Target: putative toxin-antitoxin system toxin component, PIN family, from Chloroflexota.

Target sequence: MTRAVLDTNVWIGAILRFGAAHQLYLRAEAGDYTAVASHPILHEIVRTLRAYFNLPDESTYEWWLRLVGLCDVIQVTSLLNVVERDPDDNKFIECALDGHCKYVVSQDGDLLELGSYAGIQIIKLGRFLRLLESAS

Starting nanobody, numbered sequentially along the chain: EVQLLESGGGLVQPGGSLRLSCAASGRTSGIVIMAWFRQAPGKERELVSEIYGDGSTNYADSVKGRFTISRDNSKNTLYLQMNSLKPEDTAVYYCNAISLYLLIRSEYWGQGTLVTVSS

Modelled complex:
Amino acid sequence: MTRAVLDTNVWIGAILRFGAAHQLYLRAEAGDYTAVASHPILHEIVRTLRAYFNLPDESTYEWWLRLVGLCDVIQVTSLLNVVERDPDDNKFIECALDGHCKYVVSQDGDLLELGSYAGIQIIKLGRFLRLLESAS
Amino acid sequence: EVQLLESGGGLVQPGGSLRLSCAASGRTSGIVIMAWFRQAPGKERELVSEIYGDGSTNYADSVKGRFTISRDNSKNTLYLQMNSLKPEDTAVYYCNAISLYLLIRSEYWGQGTLVTVSS
């Protein structure tokens, strides 16, 4: 089973929109891949929904419960400094490393510029969708 | 449910200005994105601009610098200020809103307001 970490903005697009990011959410629900997350990632998603999009608390809480139930939530023990321009983005690589993931899915230039780390491939969401379509 | 009602369309000369309004009513507390779309005859509906809950915005390249989206939360009203209008801006303009209630995404559309840019 393919294991991948989605960055926060991919999750936000999946939650709020009816597009390619939403297709990744639907495929995780269908069991086409395992979405791997950590508490720092889940907290960032929730904070973004509340602060940036003004989502009401009851809806934010339901999405928290949904994501906790959907994702393989792992405890991260690695501490990396491989994304120098945005140190907060190291959490996605740390989660993918400790979660034994093949991919980190992101649209962020800083993460994409890294390309790979320790066999983990950093790819755009469109490419990941095509990989999932090919494997079915 | 959310209802969206556009107004402010009309006929304007090239180089002119127009301000569109979209009044939102109903269960508006769950709205997370509001947007303007447009559809010219024979073309697909396209995004013009959108505004997020914190007031940040996004614009189509073809309208950057000419159009300004804004929102008055106290009146639940979305605006589109259109300056330096061109004939290619001629279209029906639609107000759009995305809401989340619990886990349910809902998308709402107004009926549209016609903008014609012509001599």

No one has measured whether any of these nanobodies bind: the structures and the verdicts on binding below are all computed.

## Trial 1: L103F

The L103F swap, in CDR3, gave a poorer predicted binder than the parent, here the starting design. In the parent, L103 rested against E62, W63 and R66 of the target, a patch that offers an aromatic face alongside two charged side chains. The model could not place the F103 mutant reliably, so its new contacts can't be read. A plausible reason is size: the flat, bulkier phenylalanine may not fit where leucine did. The parent was kept.

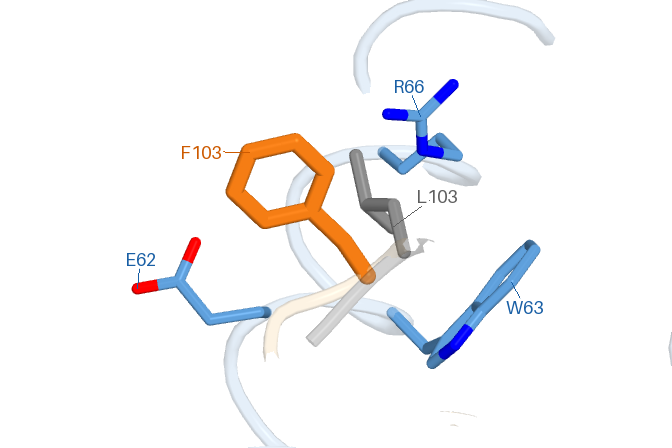
L103F, with the old side chain in gray, the new one in orange and the target's E62, W63 and R66 in blue. Only one of the repeated predictions is pictured each time, with dashes for its possible hydrogen bonds; some don't hold up in repeat predictions, and the text doesn't count them.

## Trial 2: Y52Q

Swapping Y52 of CDR2 for glutamine is expected to hurt binding badly. The binder's Y52 lay against the target's F53, one aromatic ring beside another. Glutamine is polar and has no ring, so it probably gives F53 a much weaker partner. No trustworthy pose came out for this mutant, which leaves that reading an inference. The starting design remained the parent.

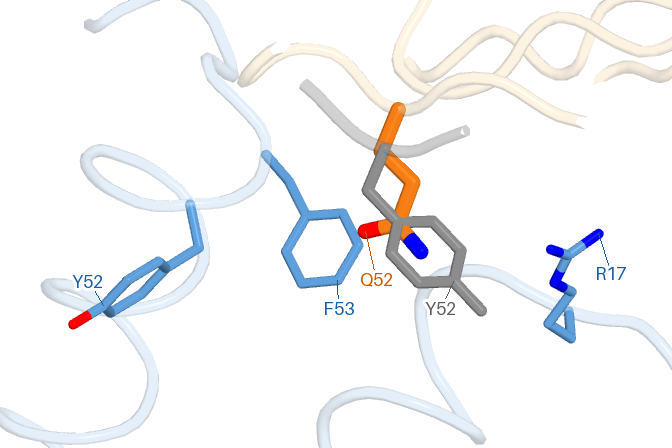
Y52Q on the binder, shown with the target's R17, Y52 and F53.

## Trial 3: G53V

With G53V, also in CDR2, the modelled interface deteriorated sharply. G53 has no side chain, and its contribution in the parent was a hydrogen bond from its own backbone to N54 of the target. Valine adds a branched, greasy side chain at a point where the two proteins run close together. The likely problem is bulk, though the mutant's pose was too uncertain to show what became of the hydrogen bond. The parent stayed as it was.

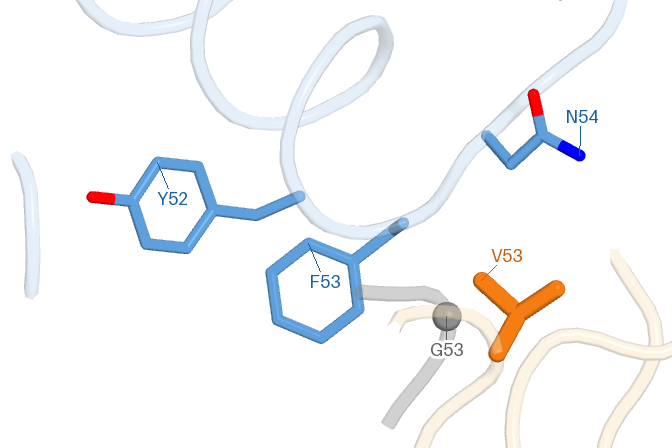
G53V on the binder, shown with the target's Y52, F53 and N54.

## Trial 4: L100E

L100E, in CDR3, improved predicted binding, and the mutant became the new parent. L100 had only rested against the target's L55. In the model, E100 kept that contact, added L16, and formed hydrogen bonds with S59 and W63. Leucine's side chain cannot hydrogen-bond and glutamate's can, which probably accounts for part of the gain.

The neighbouring residues shifted too. Y101 picked up P56 and E58 of the target, including a hydrogen bond to E58. In exchange, L102 lost its packing on E62 and its backbone hydrogen bond to W63, while L103 lost R66.

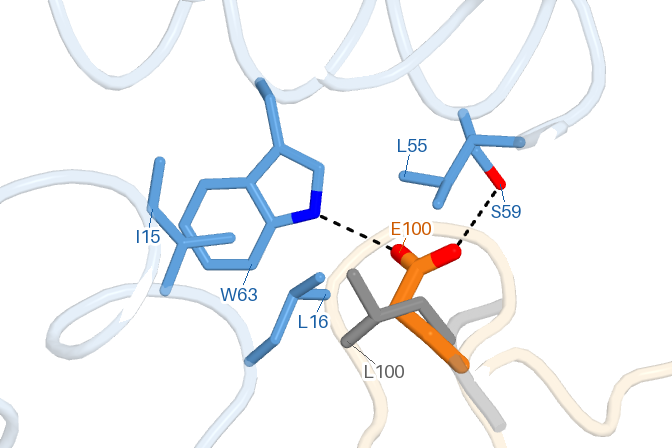
L100E on the binder, shown with the target's I15, L16, L55, S59 and W63.

## Trial 5: G53S

A second swap at G53, this time to serine, was also a predicted loss, though a smaller one than valine had brought. The backbone hydrogen bond from G53 to the target's N54 disappeared. In its place, the S53 side chain hydrogen-bonded to the backbone of F53 and sat against F53 and N54. Nearby, V32 of the binder moved off L55 and onto L16 and F53. The new contacts evidently did not make up for the change, and even a small side chain may be unwelcome here. The L100E design remained the parent.

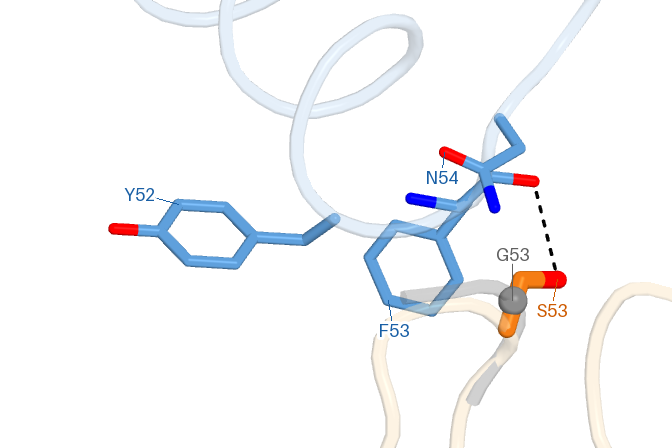
G53S on the binder, shown with the target's Y52, F53 and N54.

## Trial 6: I98P

I98P, near the start of CDR3, is expected to hurt binding severely. I98 made only marginal contact with L16, R17 and F18 of the target, so there was little direct packing to lose. Proline, however, stiffens the backbone and cannot donate a backbone hydrogen bond. The damage may therefore come from a changed loop shape, but the model gave no dependable pose to confirm it. The mutant was dropped.

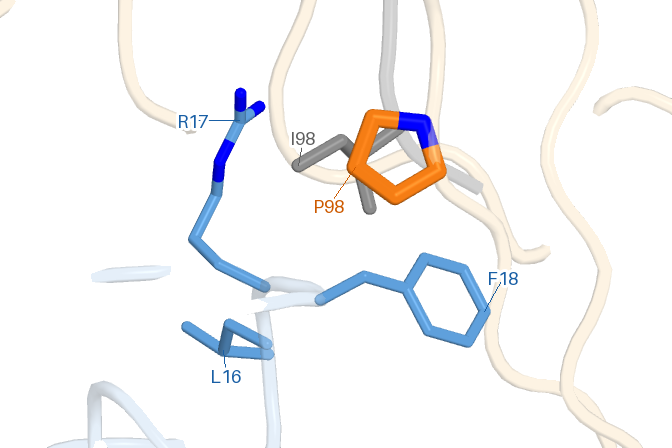
I98P on the binder, shown with the target's L16, R17 and F18.

## Trial 7: I98L

At the same position, I98L left predicted binding essentially unchanged. Leucine settled more firmly against R17 and F18 of the target than isoleucine had. V32 gained a contact with L16, while R105 gave one up with the same residue. Isoleucine and leucine are alike in size and greasiness, which fits the flat result. With no gain to carry forward, the parent stood.

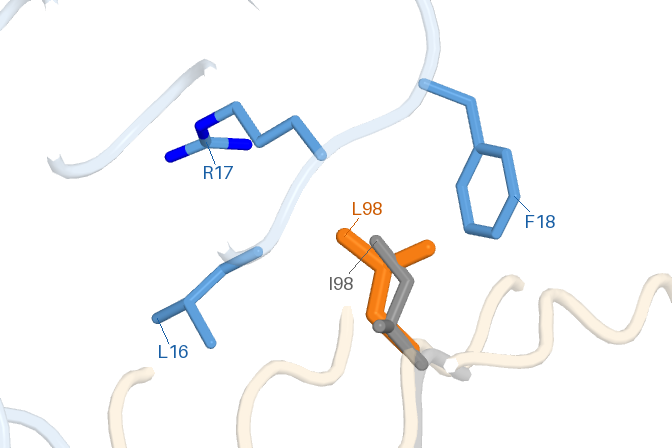
I98L on the binder, shown with the target's L16, R17 and F18.

## Trial 8: D54N

D54N, in CDR2, made a better predicted binder, and it replaced the parent. The local contacts were the same before and after: a backbone-to-backbone hydrogen bond with the target's Y52, and packing on that same tyrosine. Elsewhere, L103 recovered its contact with R66. What changed at position 54 itself was charge, since asparagine is close to aspartate in size but neutral. The spot may prefer a polar side chain without the negative charge, although the contact list alone does not explain the gain.

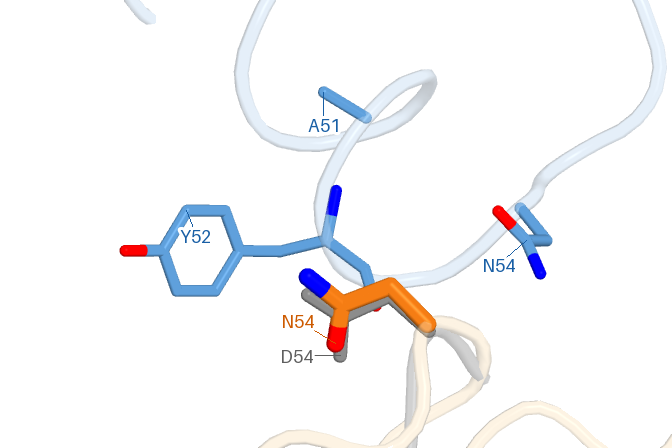
D54N on the binder, shown with the target's A51, Y52 and N54.

## Trial 9: I33K

The I33K swap, in CDR1, was a large predicted loss. I33 had been tucked against L16, R17 and F53 of the target, a largely greasy setting with one positive charge. Lysine brings a second positive charge close to R17 and is a poor match for L16 and F53. That is the probable reason, but the mutant had no reliable pose to check it against. The D54N mutant remained the parent.

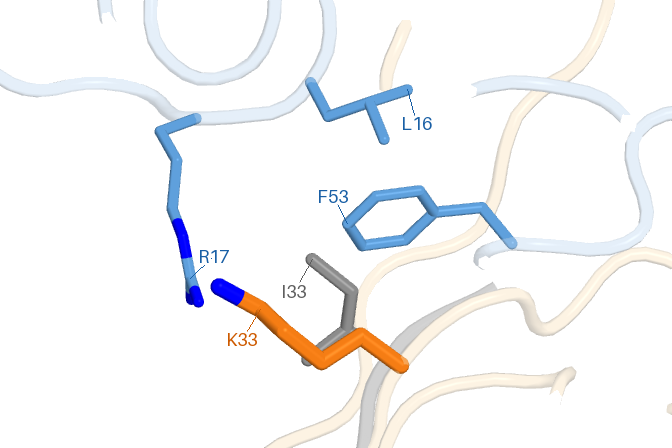
I33K, with the mutant laid onto the earlier design's pose, shown with the target's L16, R17 and F53.

## Trial 10: E107Q

E107Q, at the far end of CDR3, brought a predicted gain and was carried forward as the new parent. Both the old glutamate and the new glutamine sat against F18 of the target. Glutamine is nearly the same size but uncharged, and a neutral side chain may sit more comfortably beside an aromatic ring.

The other changes were mixed. I98 now packed properly against F18, but I33 lost R17, and R105 lost its hydrogen bond to the backbone of I15. The contacts therefore give only partial support for the improvement.

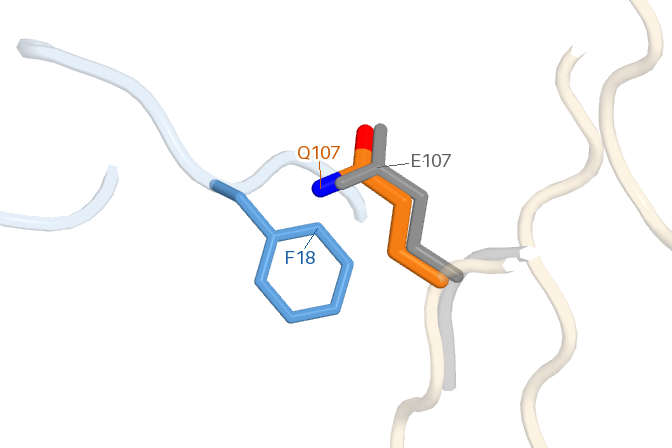
E107Q on the binder, shown with the target's F18.

## Trial 11: I98V

Predicted binding held level with I98V. Valine kept the packing on the target's F18 that isoleucine had in the parent. R105 regained its hydrogen bond to the backbone of I15 and touched W63, but let go of L16, and I33 returned to R17. Valine is slightly smaller and just as greasy, so a neutral result is unsurprising. The E107Q design stayed as the parent.

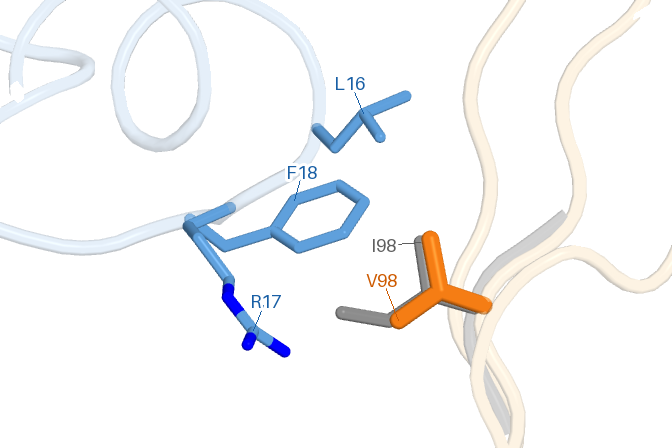
I98V on the binder, shown with the target's L16, R17 and F18.

## Trial 12: N54L

Replacing the binder's N54 with leucine gave a poorer predicted binder. L54 kept the backbone hydrogen bond to the target's Y52 and touched more of the surface, reaching A51, Y52 and N54. Around it, the binder's Y52 lost its contact with the target's Y52, and G53 lost its backbone hydrogen bond to the target's N54. More packing at one position did not offset these losses. A greasy side chain seems to suit this spot less well than a polar one. The parent was unchanged.

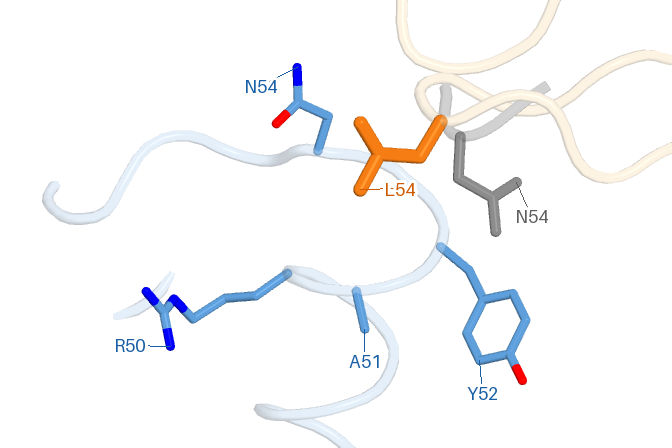
N54L on the binder, shown with the target's R50, A51, Y52 and N54.

## Trial 13: L102M

L102M, in the middle of CDR3, made no real difference to predicted binding. In the parent, L102 lay against E58 of the target, and its backbone hydrogen-bonded to S59. Methionine kept both interactions and also reached E62. The two side chains are similar in size and both nonpolar, so the extra contact probably counted for little. The swap was not adopted.

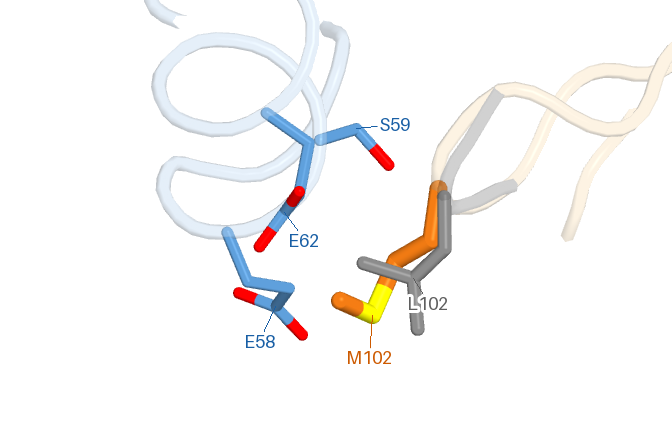
L102M on the binder, shown with the target's E58, S59 and E62.

## Trial 14: L103W

With L103W, the modelled interface deteriorated heavily. Tryptophan held on to E62 and W63 of the target and added R66, so contact at position 103 actually grew. R105 also regained its hydrogen bond to the backbone of I15. The cost fell on Y101, which lost its packing on P56 and E58 together with its hydrogen bond to E58. The large ring may have crowded its neighbour out, and phenylalanine, also bulkier than leucine, had fared worse here as well. The parent was kept.

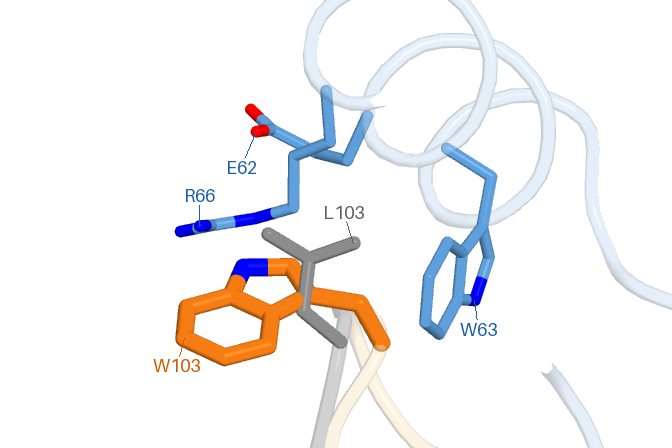
L103W on the binder, shown with the target's E62, W63 and R66.

## Trial 15: N54I

N54I is expected to hurt binding badly, more so than leucine at the same position. I54 was left with only a glancing contact with the target's Y52, and the backbone hydrogen bond between them was gone. G53 also lost its backbone hydrogen bond to the target's N54, and V32 lost L16. R105 gained a hydrogen bond to the backbone of I15, too little to compensate. Isoleucine is greasy and branched close to the backbone, which may be why this strand of contacts came apart. The mutant was set aside.

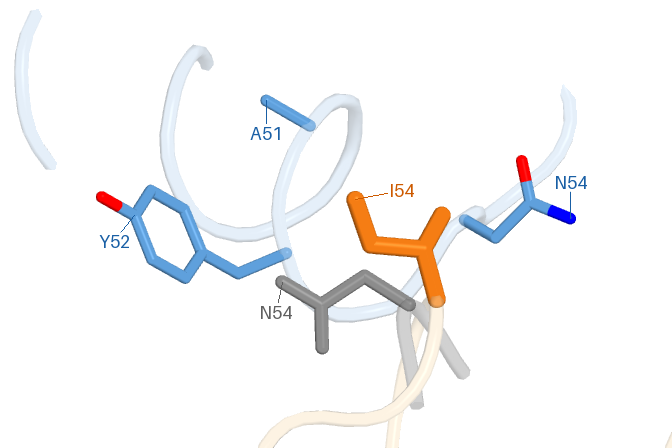
N54I on the binder, shown with the target's A51, Y52 and N54.

## Trial 16: S56A

S56A, in CDR2, left predicted binding about where it was. S56 had hydrogen-bonded to the target's Y52 and packed against it. Alanine has no hydroxyl, so the hydrogen bond went while the packing remained. That bond was apparently worth little in the prediction. The parent carried on unchanged.

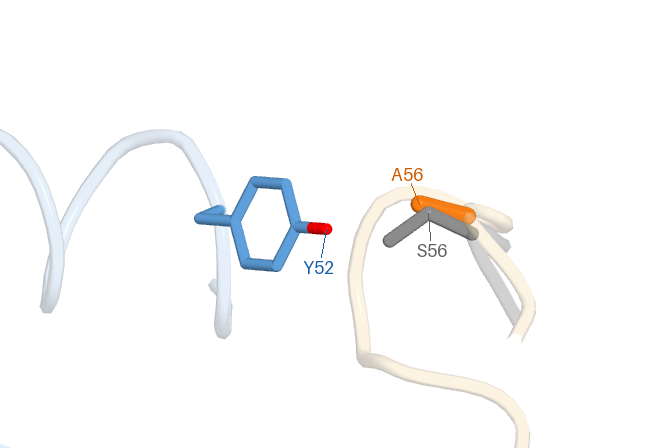
S56A on the binder, shown with the target's Y52.

## Trial 17: Y101K

The Y101K swap, in CDR3, reduced predicted binding. Y101 had rested on P56 and E58 of the target and hydrogen-bonded to E58. K101 lost all of that and only grazed S59. A positive lysine might have been expected to pair with the negative E58, but no such contact appeared in the model. Losing the tyrosine's broad aromatic surface is the likelier explanation. The parent held its place.

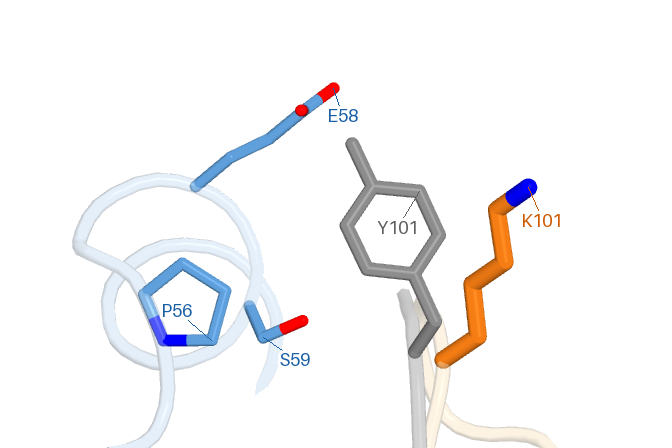
Y101K on the binder, shown with the target's P56, E58 and S59.

## Trial 18: R105K

R105K, late in CDR3, came out level with the parent. R105 packed against L16, F18 and H22 of the target and hydrogen-bonded to H22 and to the backbone of R17. Lysine kept all of these, packed on I15 as well, and added hydrogen bonds to the backbones of A14 and I15. Meanwhile, E100 lost its contact with L55. Both side chains are long and positively charged, which probably explains why one could stand in for the other. The swap was not carried forward.

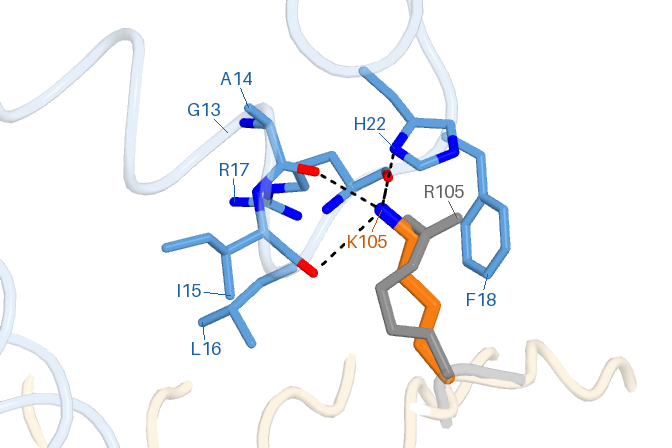
R105K on the binder, shown with the target's G13, A14, I15, L16, R17, F18 and H22.

## The best design

The best design is the E107Q mutant from trial 10, which differs from the start by L100E/D54N/E107Q. It is predicted to bind far better than the starting nanobody, and its modelled interface is a confident one.

Final sequence: EVQLLESGGGLVQPGGSLRLSCAASGRTSGIVIMAWFRQAPGKERELVSEIYGNGSTNYADSVKGRFTISRDNSKNTLYLQMNSLKPEDTAVYYCNAISEYLLIRSQYWGQGTLVTVSS

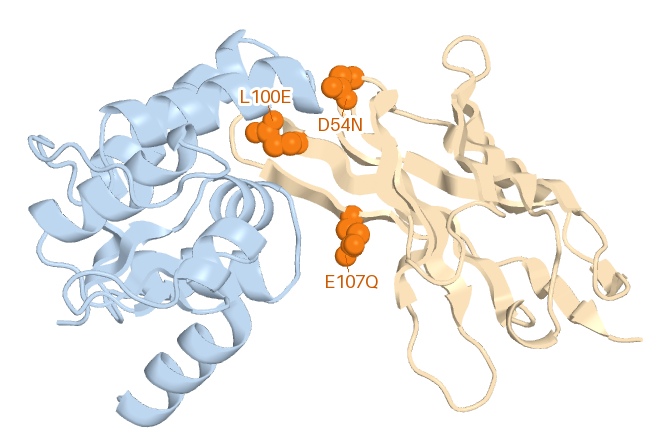
The whole final complex, with the target in pale blue, the binder in pale orange and the side chains that differ from the start as orange spheres.

## What this target wants from a binder

The predictions favor a binder that meets the target's F53 with an aromatic side chain at position 52 and a greasy one at 33. Glutamine at 52 and lysine at 33 were both heavily penalized. Position 53 should stay glycine, since serine and valine both lost ground. Position 54 favors a neutral, polar asparagine over aspartate, leucine or isoleucine.

In CDR3, glutamate at 100 is favored for its hydrogen bonds to S59 and W63, and tyrosine at 101 for its hold on P56 and E58. Position 103 favors leucine over the bulkier aromatics. Position 107, beside F18, favors glutamine over glutamate, though the contacts only partly show why.

Other positions are more forgiving. Isoleucine, leucine and valine are nearly interchangeable at 98, but proline should be avoided. Leucine or methionine serves at 102, arginine or lysine at 105, and serine or alanine at 56. E50 forms a salt bridge with R17 in the model and V32 packs on L16 and L55. Neither was varied, so keeping them is a cautious choice, not a tested one.

The broader lesson is that added contact is a poor guide by itself. Tryptophan at 103 and leucine at 54 both touched more of the target, yet were predicted to bind less well as neighbouring contacts fell away.